Antibody variants against Bacillus subtilis YhaI

The site on YhaI, an uncharacterized protein from Bacillus subtilis, posed a problem of mixed chemistry. Its largely helical surface set nonpolar side chains, which favor burial, among charged ones, which are costly to bury without a polar partner.

Target sequence: MDSMDHRIERLEYYIQLLVKTVDMDRYPFYALLIDKGLSKEEGEAVMRICDELSEELATQKAQGFVTFDKLLALFAGQLNEKLDVHETIFALYEQGLYQELMEVFIDIMKHFD

Starting antibody Fv: VH: QVQLVQSGAEVKKPGASVKVSCKASGYTFTDSIMHWVRQAPGQGLEWIGYIIIKPDFPYYNQKFKNRVTMTRDTSTSTAYMELSRLRSEDTAVYYCARHAGPSFFGGRGFDIWGQGTTLTVSS VL: DIQMTQSPSSLSASVGDRVTITCKASQSIIMMFKNRLNWYQQKPGKAPKLLIYAASKLESGVPSRFSGSGSGTDFTLTISPVQAEDFATYYCQQSKTKPPTFGAGTKLELK

Predicted starting complex, target first:
Amino acid sequence: MDSMDHRIERLEYYIQLLVKTVDMDRYPFYALLIDKGLSKEEGEAVMRICDELSEELATQKAQGFVTFDKLLALFAGQLNEKLDVHETIFALYEQGLYQELMEVFIDIMKHFD
Amino acid sequence: QVQLVQSGAEVKKPGASVKVSCKASGYTFTDSIMHWVRQAPGQGLEWIGYIIIKPDFPYYNQKFKNRVTMTRDTSTSTAYMELSRLRSEDTAVYYCARHAGPSFFGGRGFDIWGQGTTLTVSS
Amino acid sequence: DIQMTQSPSSLSASVGDRVTITCKASQSIIMMFKNRLNWYQQKPGKAPKLLIYAASKLESGVPSRFSGSGSGTDFTLTISPVQAEDFATYYCQQSKTKPPTFGAGTKLELK
């Protein structure tokens, strides 16, 4: 029977092997979560922020809004402190997650330094 | 065949502006990131910035931020770099270079380079 | 910014020699489990040419006499055996952070 420490060491070794074989460049958001050491709960919280803001974006578009600067401000204010706002937006966009929301954010960002 | 073809040499006076073009062929331009790098005579390579072609997002080295504009025209597969308020120390060869690999985070360097555009800034 | 220090600034070699060029980053350039170190060759009047990416991976079409090694902060480009067409300037570059930064270059000259 393996100790908890030995099981953890084995799992870490297996993950190292898998990382060598997987092209993580195709999954930049997941790679970012791993690189910055986010927990499952922290990563899911980022996804929930994006879920909520995507719904708000759809609502505001249906109401005739054409500018969405407040949504980016809400995203930046709620984002886990381990993550950089610009880096996270581009990682989500490149991985194909929350595309409509991320496109709006990127458009807002290119008009601000 | 993948290639980047740049506009021809420019001679400018201090205070003027220059706009260099970089026409891409042989690959999907809109899936790419274009970098701009310069090299002063006898010197090393200096990164100026990049533009993500889609969604049209430029990012500039802080050294040039107030003087450089990077744009592109997806209908002609052409990237542009404009440098304003030119000085004699802007004399250099200017290169466009394609970001290698599928992701900006992938950092595989620059796999295809334009032939270079010589800019001379003199009184 | 991450500073890249190359050495030597120049060296002379004969065809058939083994040469090594070193590159040191001011901090680790590992990102997403890869060393974000690239090597370029530049001949006079020509654009740089990518030789090696991820510290050790040969770009397509690059001869196997070029090799890269190292990890974290310390990297080496090796050319063995040197051929007549290898006399050029070599640059390392980190691509972990913005701005991506280049070493100052190493000029390889015919002895």
């Amino acid at each position: 029977m393996d100790s908890m420490d030995h099981r953890i060491e084995r799992l870490e070794y297996y993950i190292q092997l898998l990382v060598k074989t997987v092209d993580m460049d195709r999954y930049p958001f997941y790679a970012l979560l791993i690189d910055k050491g986010l927990s499952k709960e922290e990563g899911e919280a980022v996804m929930r922020i994006c879920d909520e803001l995507s719904e708000e974006l759809a609502t505001q578009k249906a109401q005739g809004f054409v500018t969405f600067d407040k949504l980016l401000a809400l995203f930046a204010g709620q984002l886990n402190e381990k993550l950089d706002v610009h880096e996270t937006i581009f990682a989500l966009y490149e991985q194909g997650l929350y595309q409509e929301l991320m496109e709006v954010f990127i458009d807002i960002m290119k008009h601000f330094d | 065949q993948v290639q980047l073809v740049q506009s021809g040499a420019e001679v400018k006076k201090p205070g003027a502006s220059v706009k260099v073009s970089c026409k891409a062929s042989g690959y999907t331009f809109t899936d790419s990131i274009m970098h701009w790098v310069r090299q002063a005579p006898g010197q090393g390579l200096e990164w100026i910035g990049y533009i993500i072609i889609k969604p049209d997002f430029p990012y500039y080295n802080q050294k040039f931020k107030n003087r450089v504009t990077m744009t592109r025209d997806t209908s002609t597969s052409t990237a542009y770099m404009e440098l304003s308020r030119l000085r004699s120390e802007d004399t250099a060869v200017y290169y466009c270079a394609r970001h290698a690999g599928p992701s900006f985070f992938g950092g595989r360097g620059f796999d295809i380079w334009g032939q270079g555009t010589t800019l001379t800034v003199s009184s | 910014d991450i500073q890249m220090t190359q050495s030597p600034s120049s060296l002379s070699a004969s065809v058939g020699d083994r040469v090594t060029i070193t590159c040191k980053a001011s901090q680790s350039i590992i990102m997403m489990f890869k060393n974000r170190l690239n090597w370029y060759q530049q001949k006079p009047g020509k654009a740089p040419k990518l030789l090696i990416y991820a510290a050790s991976k040969l770009e397509s079409g690059v001869p196997s006499r070029f090799s890269g090694s190292g990890s974290g902060t310390d990297f080496t480009l090796t050319i063995s055996p040197v051929q007549a067409e290898d006399f050029a300037t070599y640059y390392c570059q980190q691509s972990k952070t913005k701005p991506p930064t280049f070493g100052a270059g190493t000029k390889l000259e015919l002895k």

All structures and outcomes here were computed from predicted interfaces, and none was measured. Numbering is sequential along each chain. Antibody residues are marked VH or VL, and unmarked residues belong to the target. The starting design served as the first lead.

1. Phenylalanine in place of VH Pro55, with serine in place of VH Gly106, presumably made the binder superior to the starting design in predicted binding. VH Phe55 lay against Tyr93 and Ile106 as proline had, perhaps covering them more fully, while VH Ser106 only grazed Asp25. Hydrogen bonds formed from VH Lys54 to Tyr93 and from the VL Met32 backbone to Asp35, although VL Arg36 lost its salt bridge to Asp25. Both mutations were carried forward.

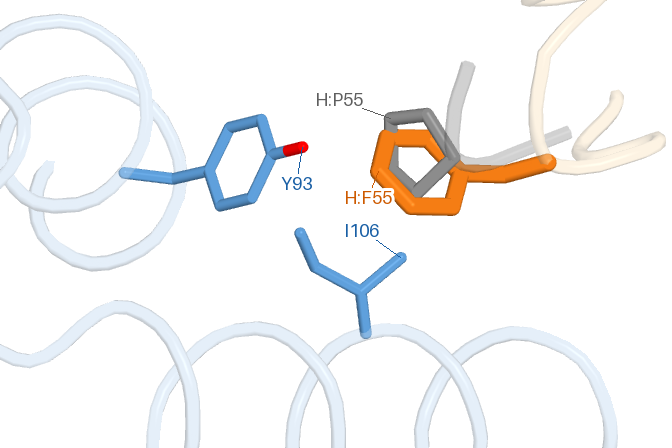
Phenylalanine in place of VH Pro55 beside target Tyr93 and Ile106, with the old side chain gray, the new one orange and target residues blue. These views use one predicted model apiece and draw its polar contacts as dashes; the text goes by what most predictions agree on, which may be fewer bonds.

2. In this model, lysine in place of VH Phe57 and arginine in place of VH Pro58 appeared to leave the binder worse at binding the target. The ring had rested on Phe90, Ile106, Met109 and Lys110. Lysine instead hydrogen-bonded to the backbone of Asp107 and Met109 and met Phe112, which arginine brushed. These contacts probably could not repay the lost nonpolar burial.

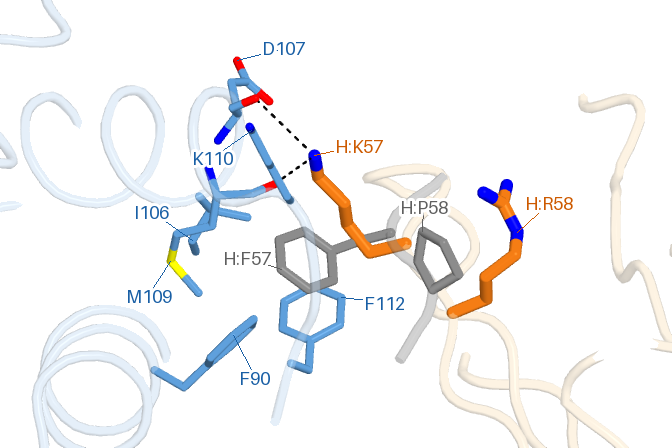
Lysine and arginine in place of VH Phe57 and Pro58, near target Phe90, Met109 and Phe112.

3. It would seem that leucine in place of VH Ile52, histidine in place of VH Lys54 and arginine in place of VL Met31 left predicted affinity lower. Leucine still met Phe90, and arginine gained a salt bridge to Glu87. However, histidine dropped the hydrogen bond to Tyr93 and VH Phe57 left Phe90, losses that may have outweighed the new charge pair.

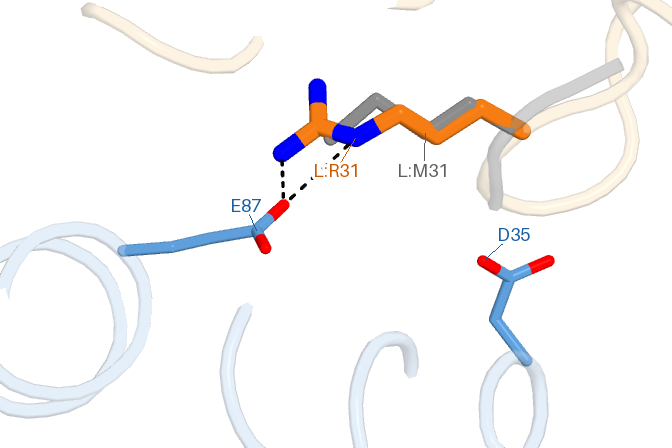
Arginine in place of VL Met31, near target Asp35 and Glu87.

4. The mutant with lysines in place of VH Ser103 and VH Phe104 and arginine in place of VL Phe33 honestly looked like a large step backward in the model. The old VH residues had hydrogen-bonded to Glu94, and the VL ring had covered Val19 and Ile34. The mutant could not be placed reliably on the target, so no new contacts explained the result.

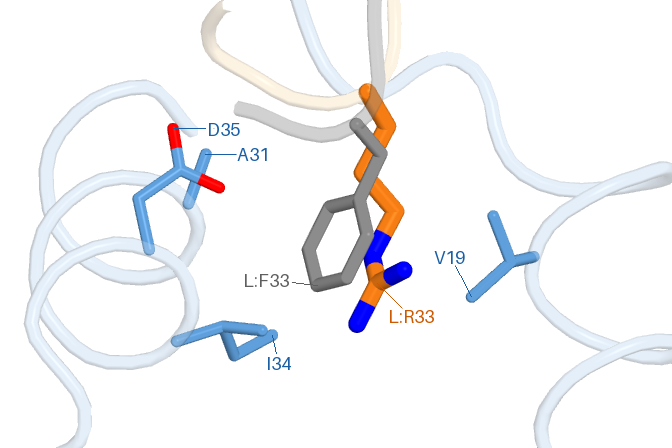
Arginine in place of VL Phe33, with target Val19, Ala31, Ile34 and Asp35.

5. Tyrosine in place of VH Ser106 and arginine in place of VL Met31 were modeled, and they appeared to leave binding essentially unaffected. Tyrosine reached Pro28 and arginine again paired with Glu87. Meanwhile VH Phe105 left Pro28 and Ala91, and VH Phe104 lost its backbone hydrogen bond to Glu94. Gains and losses plausibly canceled, and the current lead stayed.

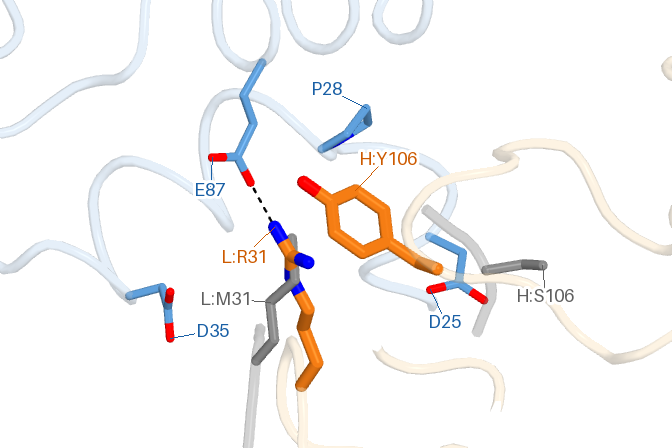
Tyrosine in place of VH Ser106 and arginine in place of VL Met31, near target Pro28 and Glu87.

6. In predicted binding, threonine in place of VH Asp56, arginine in place of VH Phe104 and tyrosine in place of VH Phe105 presumably made the binder inferior to the current lead. Threonine made no lasting contact, and arginine formed a salt bridge with Glu94 as VH Ser103 lost its hydrogen bond there. VH Phe105 had spanned Pro28, Glu87, Phe90, Ala91 and Glu94, but tyrosine kept only Glu87, suggesting a poor fit for its hydroxyl.

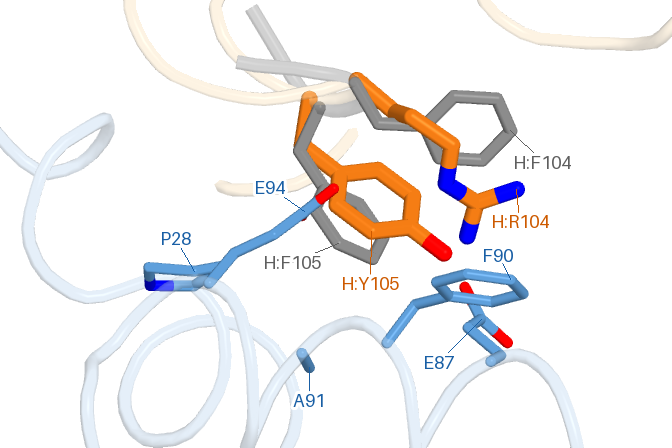
Arginine and tyrosine in place of VH Phe104 and Phe105, near target Glu87, Phe90 and Glu94.

7. In this model, aspartate in place of VH Phe57 and arginine in place of VH Phe105 appeared to leave the binder far worse at binding. Two rings that had flanked Phe90 were gone, and the antibody shifted. Arginine paired with Glu87, but aspartate sat near Asp113, probably adding charge repulsion to the lost packing.

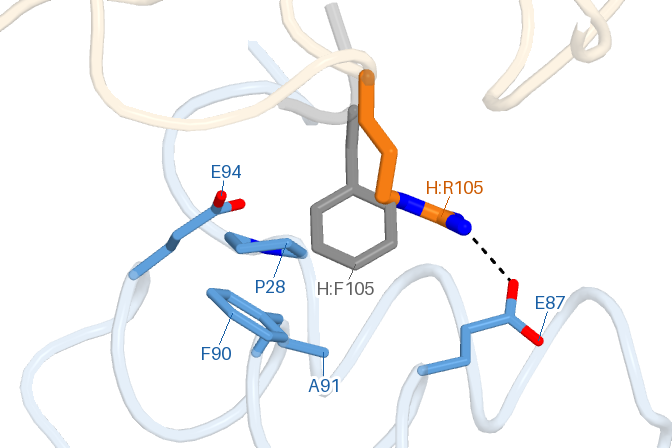
Arginine in place of VH Phe105, near target Pro28, Glu87 and Phe90.

8. Valine in place of VH Phe55, histidine in place of VH Ser103 and valine in place of VL Met32 seemed to leave computed affinity lower. VH Val55 still met Tyr93 and Ile106. Histidine traded serine's hydrogen bond to Glu94 for one to the Asp25 backbone, and VL Val32 lacked the backbone bond to Asp35. VH Lys54 and VH Phe104 also lost their hydrogen bonds, so the cost may have been spread widely.

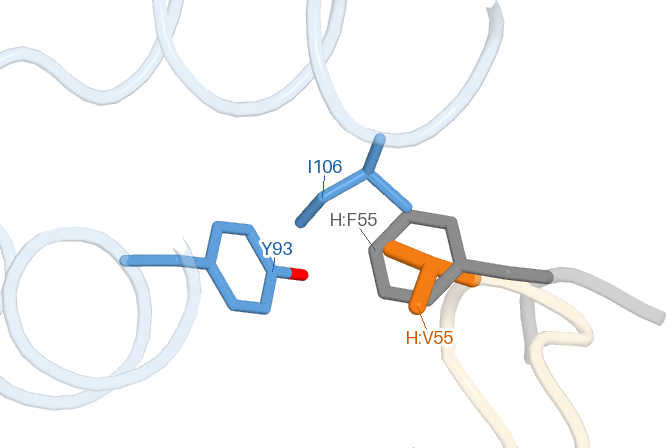
Valine in place of VH Phe55, beside target Tyr93 and Ile106.

9. The mutant with tyrosine in place of VH Phe104 and asparagine in place of VL Met31 looked like a wash in the prediction. Tyrosine kept the backbone bond to Glu94 and added packing against Phe90 and Glu94, perhaps offset by VH Phe105 slipping off Pro28. Asparagine merely skimmed Asp35. Neither mutation was kept.

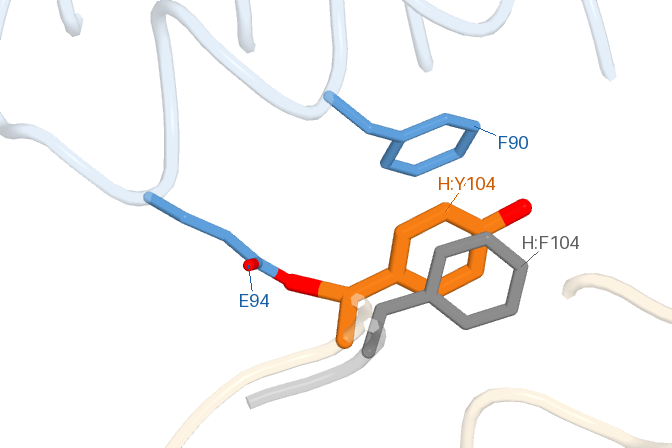
Tyrosine in place of VH Phe104, beside target Phe90 and Glu94.

10. What was modeled here was tryptophan in place of VH Asp56 with arginines in place of VH Phe57 and VL Lys34, and it appeared to impair binding severely. In the current lead, VH Phe57 lay on the patch around Phe90 and VL Lys34 paired with Asp25. No trustworthy arrangement emerged for the mutant, leaving the lost ring only a suspected cause.

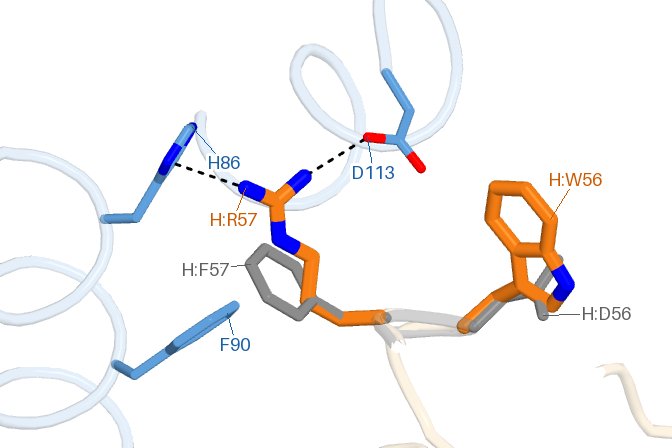
Tryptophan and arginine in place of VH Asp56 and Phe57, with target His86, Phe90 and Asp113 and the old binder laid onto the new pose.

11. Glycine in place of VH Asp56 and leucine in place of VH Phe104 presumably made the binder superior to the current lead in modeled binding. Glycine, like aspartate, hardly reached Lys110. Leucine preserved the backbone bond to Glu94 and added contact with Phe90, apparently without disturbing its neighbors. Either mutation could have contributed, and both were carried forward.

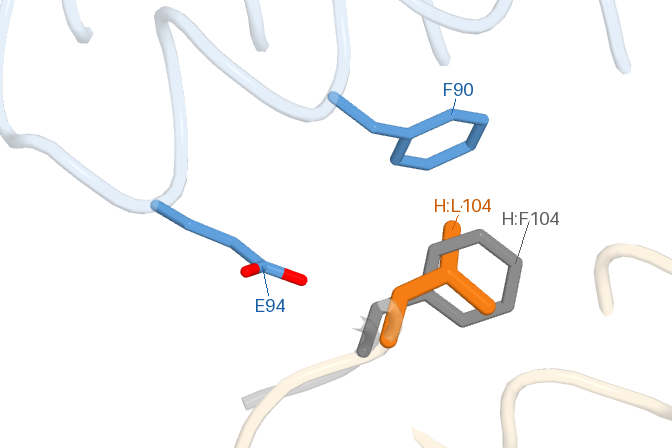
Leucine in place of VH Phe104, beside target Phe90 and Glu94.

12. In this model, alanine in place of VL Met32 and arginine in place of VL Lys34 appeared to leave the binder slightly worse at binding. Alanine stayed on Ala31 but lost the backbone bond to Asp35. Arginine kept the Asp25 salt bridge and added contact with Met24. Elsewhere VH Leu104 left Phe90 as VH Phe55 reached it, so the exchanges may have nearly balanced.

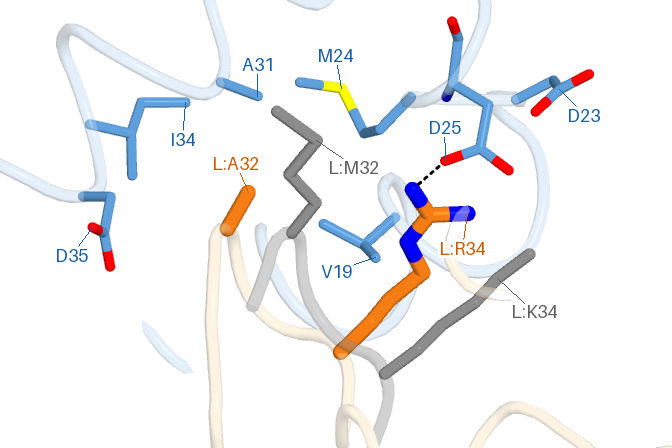
Alanine and arginine in place of VL Met32 and Lys34, near target Met24, Asp25, Ala31 and Asp35.

13. It would seem that tryptophan in place of VH Phe57 and threonine in place of VH Phe105 left predicted affinity much lower. The antibody shifted, with tryptophan spread across His86, Ile89, Phe90, Ile106 and Met109, and threonine displaced to Asp35. The broad indole contact probably could not offset the missing ring at VH 105 and the hydrogen bonds lost by VH Lys54 and VH Ser103.

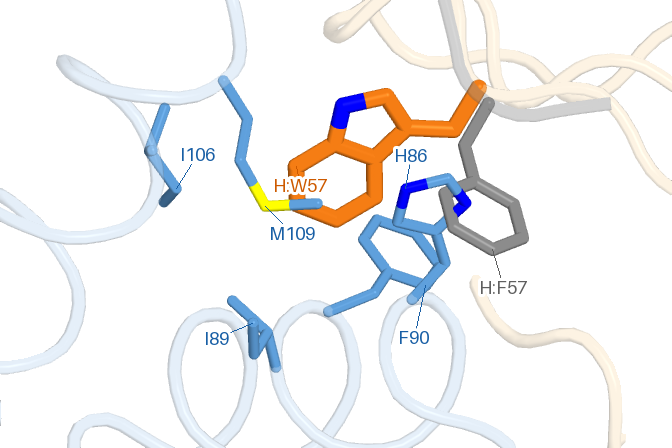
Tryptophan in place of VH Phe57, near target His86, Phe90 and Met109, with the old binder laid onto the new pose.

14. Honestly, the mutant with proline in place of VH Gly107 and tyrosine in place of VL Phe33 looked like a step backward in the model. Tyrosine covered Val19 and Ile34 as phenylalanine had. Proline edged up to Asp25, and the salt bridge from VL Lys34 to that residue disappeared, a possible source of the decline.

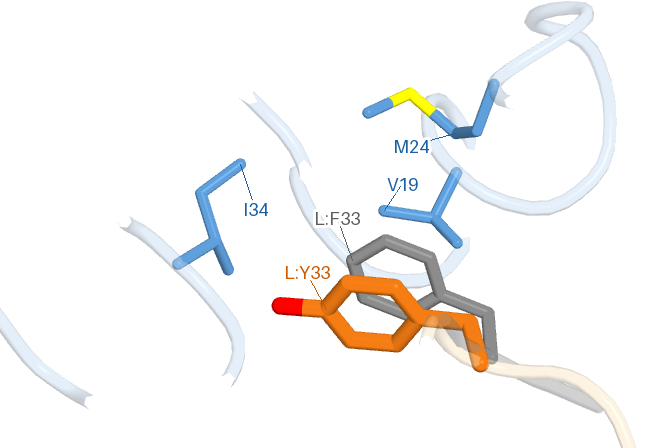
Tyrosine in place of VL Phe33, near target Val19, Met24 and Ile34.

15. Tryptophan in place of VH Leu104 and asparagine in place of VL Met31 were modeled, and they appeared to impair binding greatly. Tryptophan lost both the Phe90 contact and the backbone bond to Glu94. Asparagine hydrogen-bonded to Asp35 as VL Met32 ceased to. The same asparagine was tolerated in mutant 9, on an earlier lead, so the bulky indole was the likelier cause.

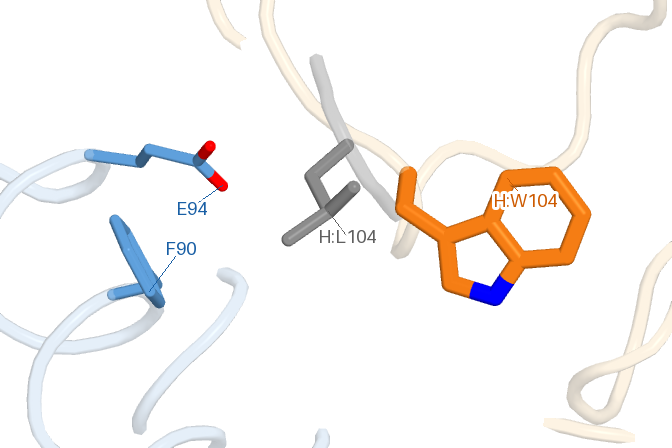
Tryptophan in place of VH Leu104, with target Phe90 and Glu94.

16. In predicted binding, phenylalanine in place of VL Met31, alanine in place of VL Met32 and arginine in place of VL Lys34 presumably made the binder superior to the current lead. Where methionine had only brushed Asp35, VL Phe31 rested on Ala31 and Asp35. Alanine met Ala31 and Ile34, arginine exchanged the Asp25 salt bridge for hydrogen bonds to the Val19 and Val22 backbone, and VL Lys96 paired with Asp35. Only VL Phe31 separated this mutant from mutant 12, so it made the difference in this setting. All three mutations were kept.

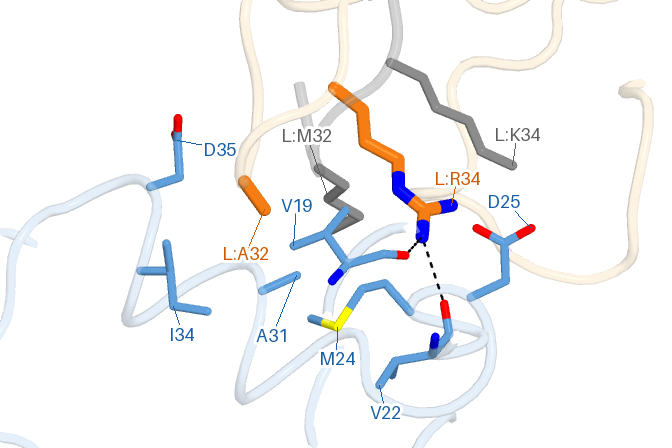
Alanine and arginine in place of VL Met32 and Lys34, near target Val19, Val22, Ala31 and Ile34.

Mutant 16 was the best overall, with predicted binding far better than that of the starting design.

Final sequence: VH: QVQLVQSGAEVKKPGASVKVSCKASGYTFTDSIMHWVRQAPGQGLEWIGYIIIKFGFPYYNQKFKNRVTMTRDTSTSTAYMELSRLRSEDTAVYYCARHAGPSLFSGRGFDIWGQGTTLTVSS VL: DIQMTQSPSSLSASVGDRVTITCKASQSIIFAFRNRLNWYQQKPGKAPKLLIYAASKLESGVPSRFSGSGSGTDFTLTISPVQAEDFATYYCQQSKTKPPTFGAGTKLELK

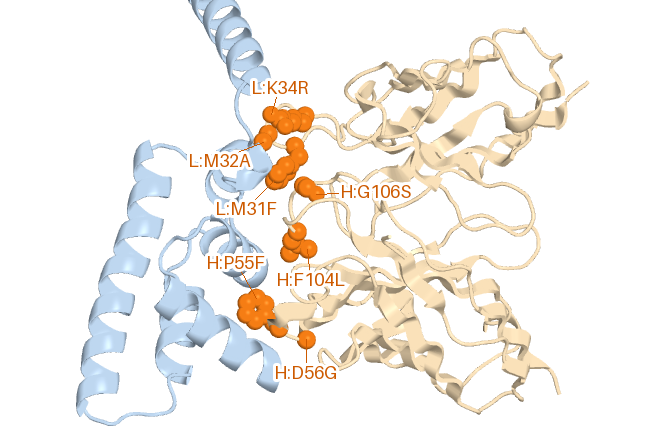
The whole final complex, with the target pale blue, the binder pale orange and side chains that differ from the start as orange spheres.

The predictions favored a nonpolar cluster around target Phe90, made of VH Ile52, phenylalanines at VH 55, 57 and 105, and a medium-sized leucine at VH 104. Hydrogen bonds bordered it, from VH Lys54 to Tyr93 and from VH Ser103 and the VH 104 backbone to Glu94. On the patch spanning target Ile15, Val19, Ala31 and Ile34, they favored phenylalanines at VL 31 and 33, accompanied by a small VL Ala32 and by VL Arg34 reaching the target backbone.

The predictions disfavored mutants that put charges in place of the rings at VH 57, VH 105 or VL 33, or tryptophan at VH 104, although each of these came with other mutations. Despite the site's many acidic residues, a new salt bridge to Glu87 or Glu94 never sufficed to improve predicted binding when existing packing or hydrogen bonds were lost.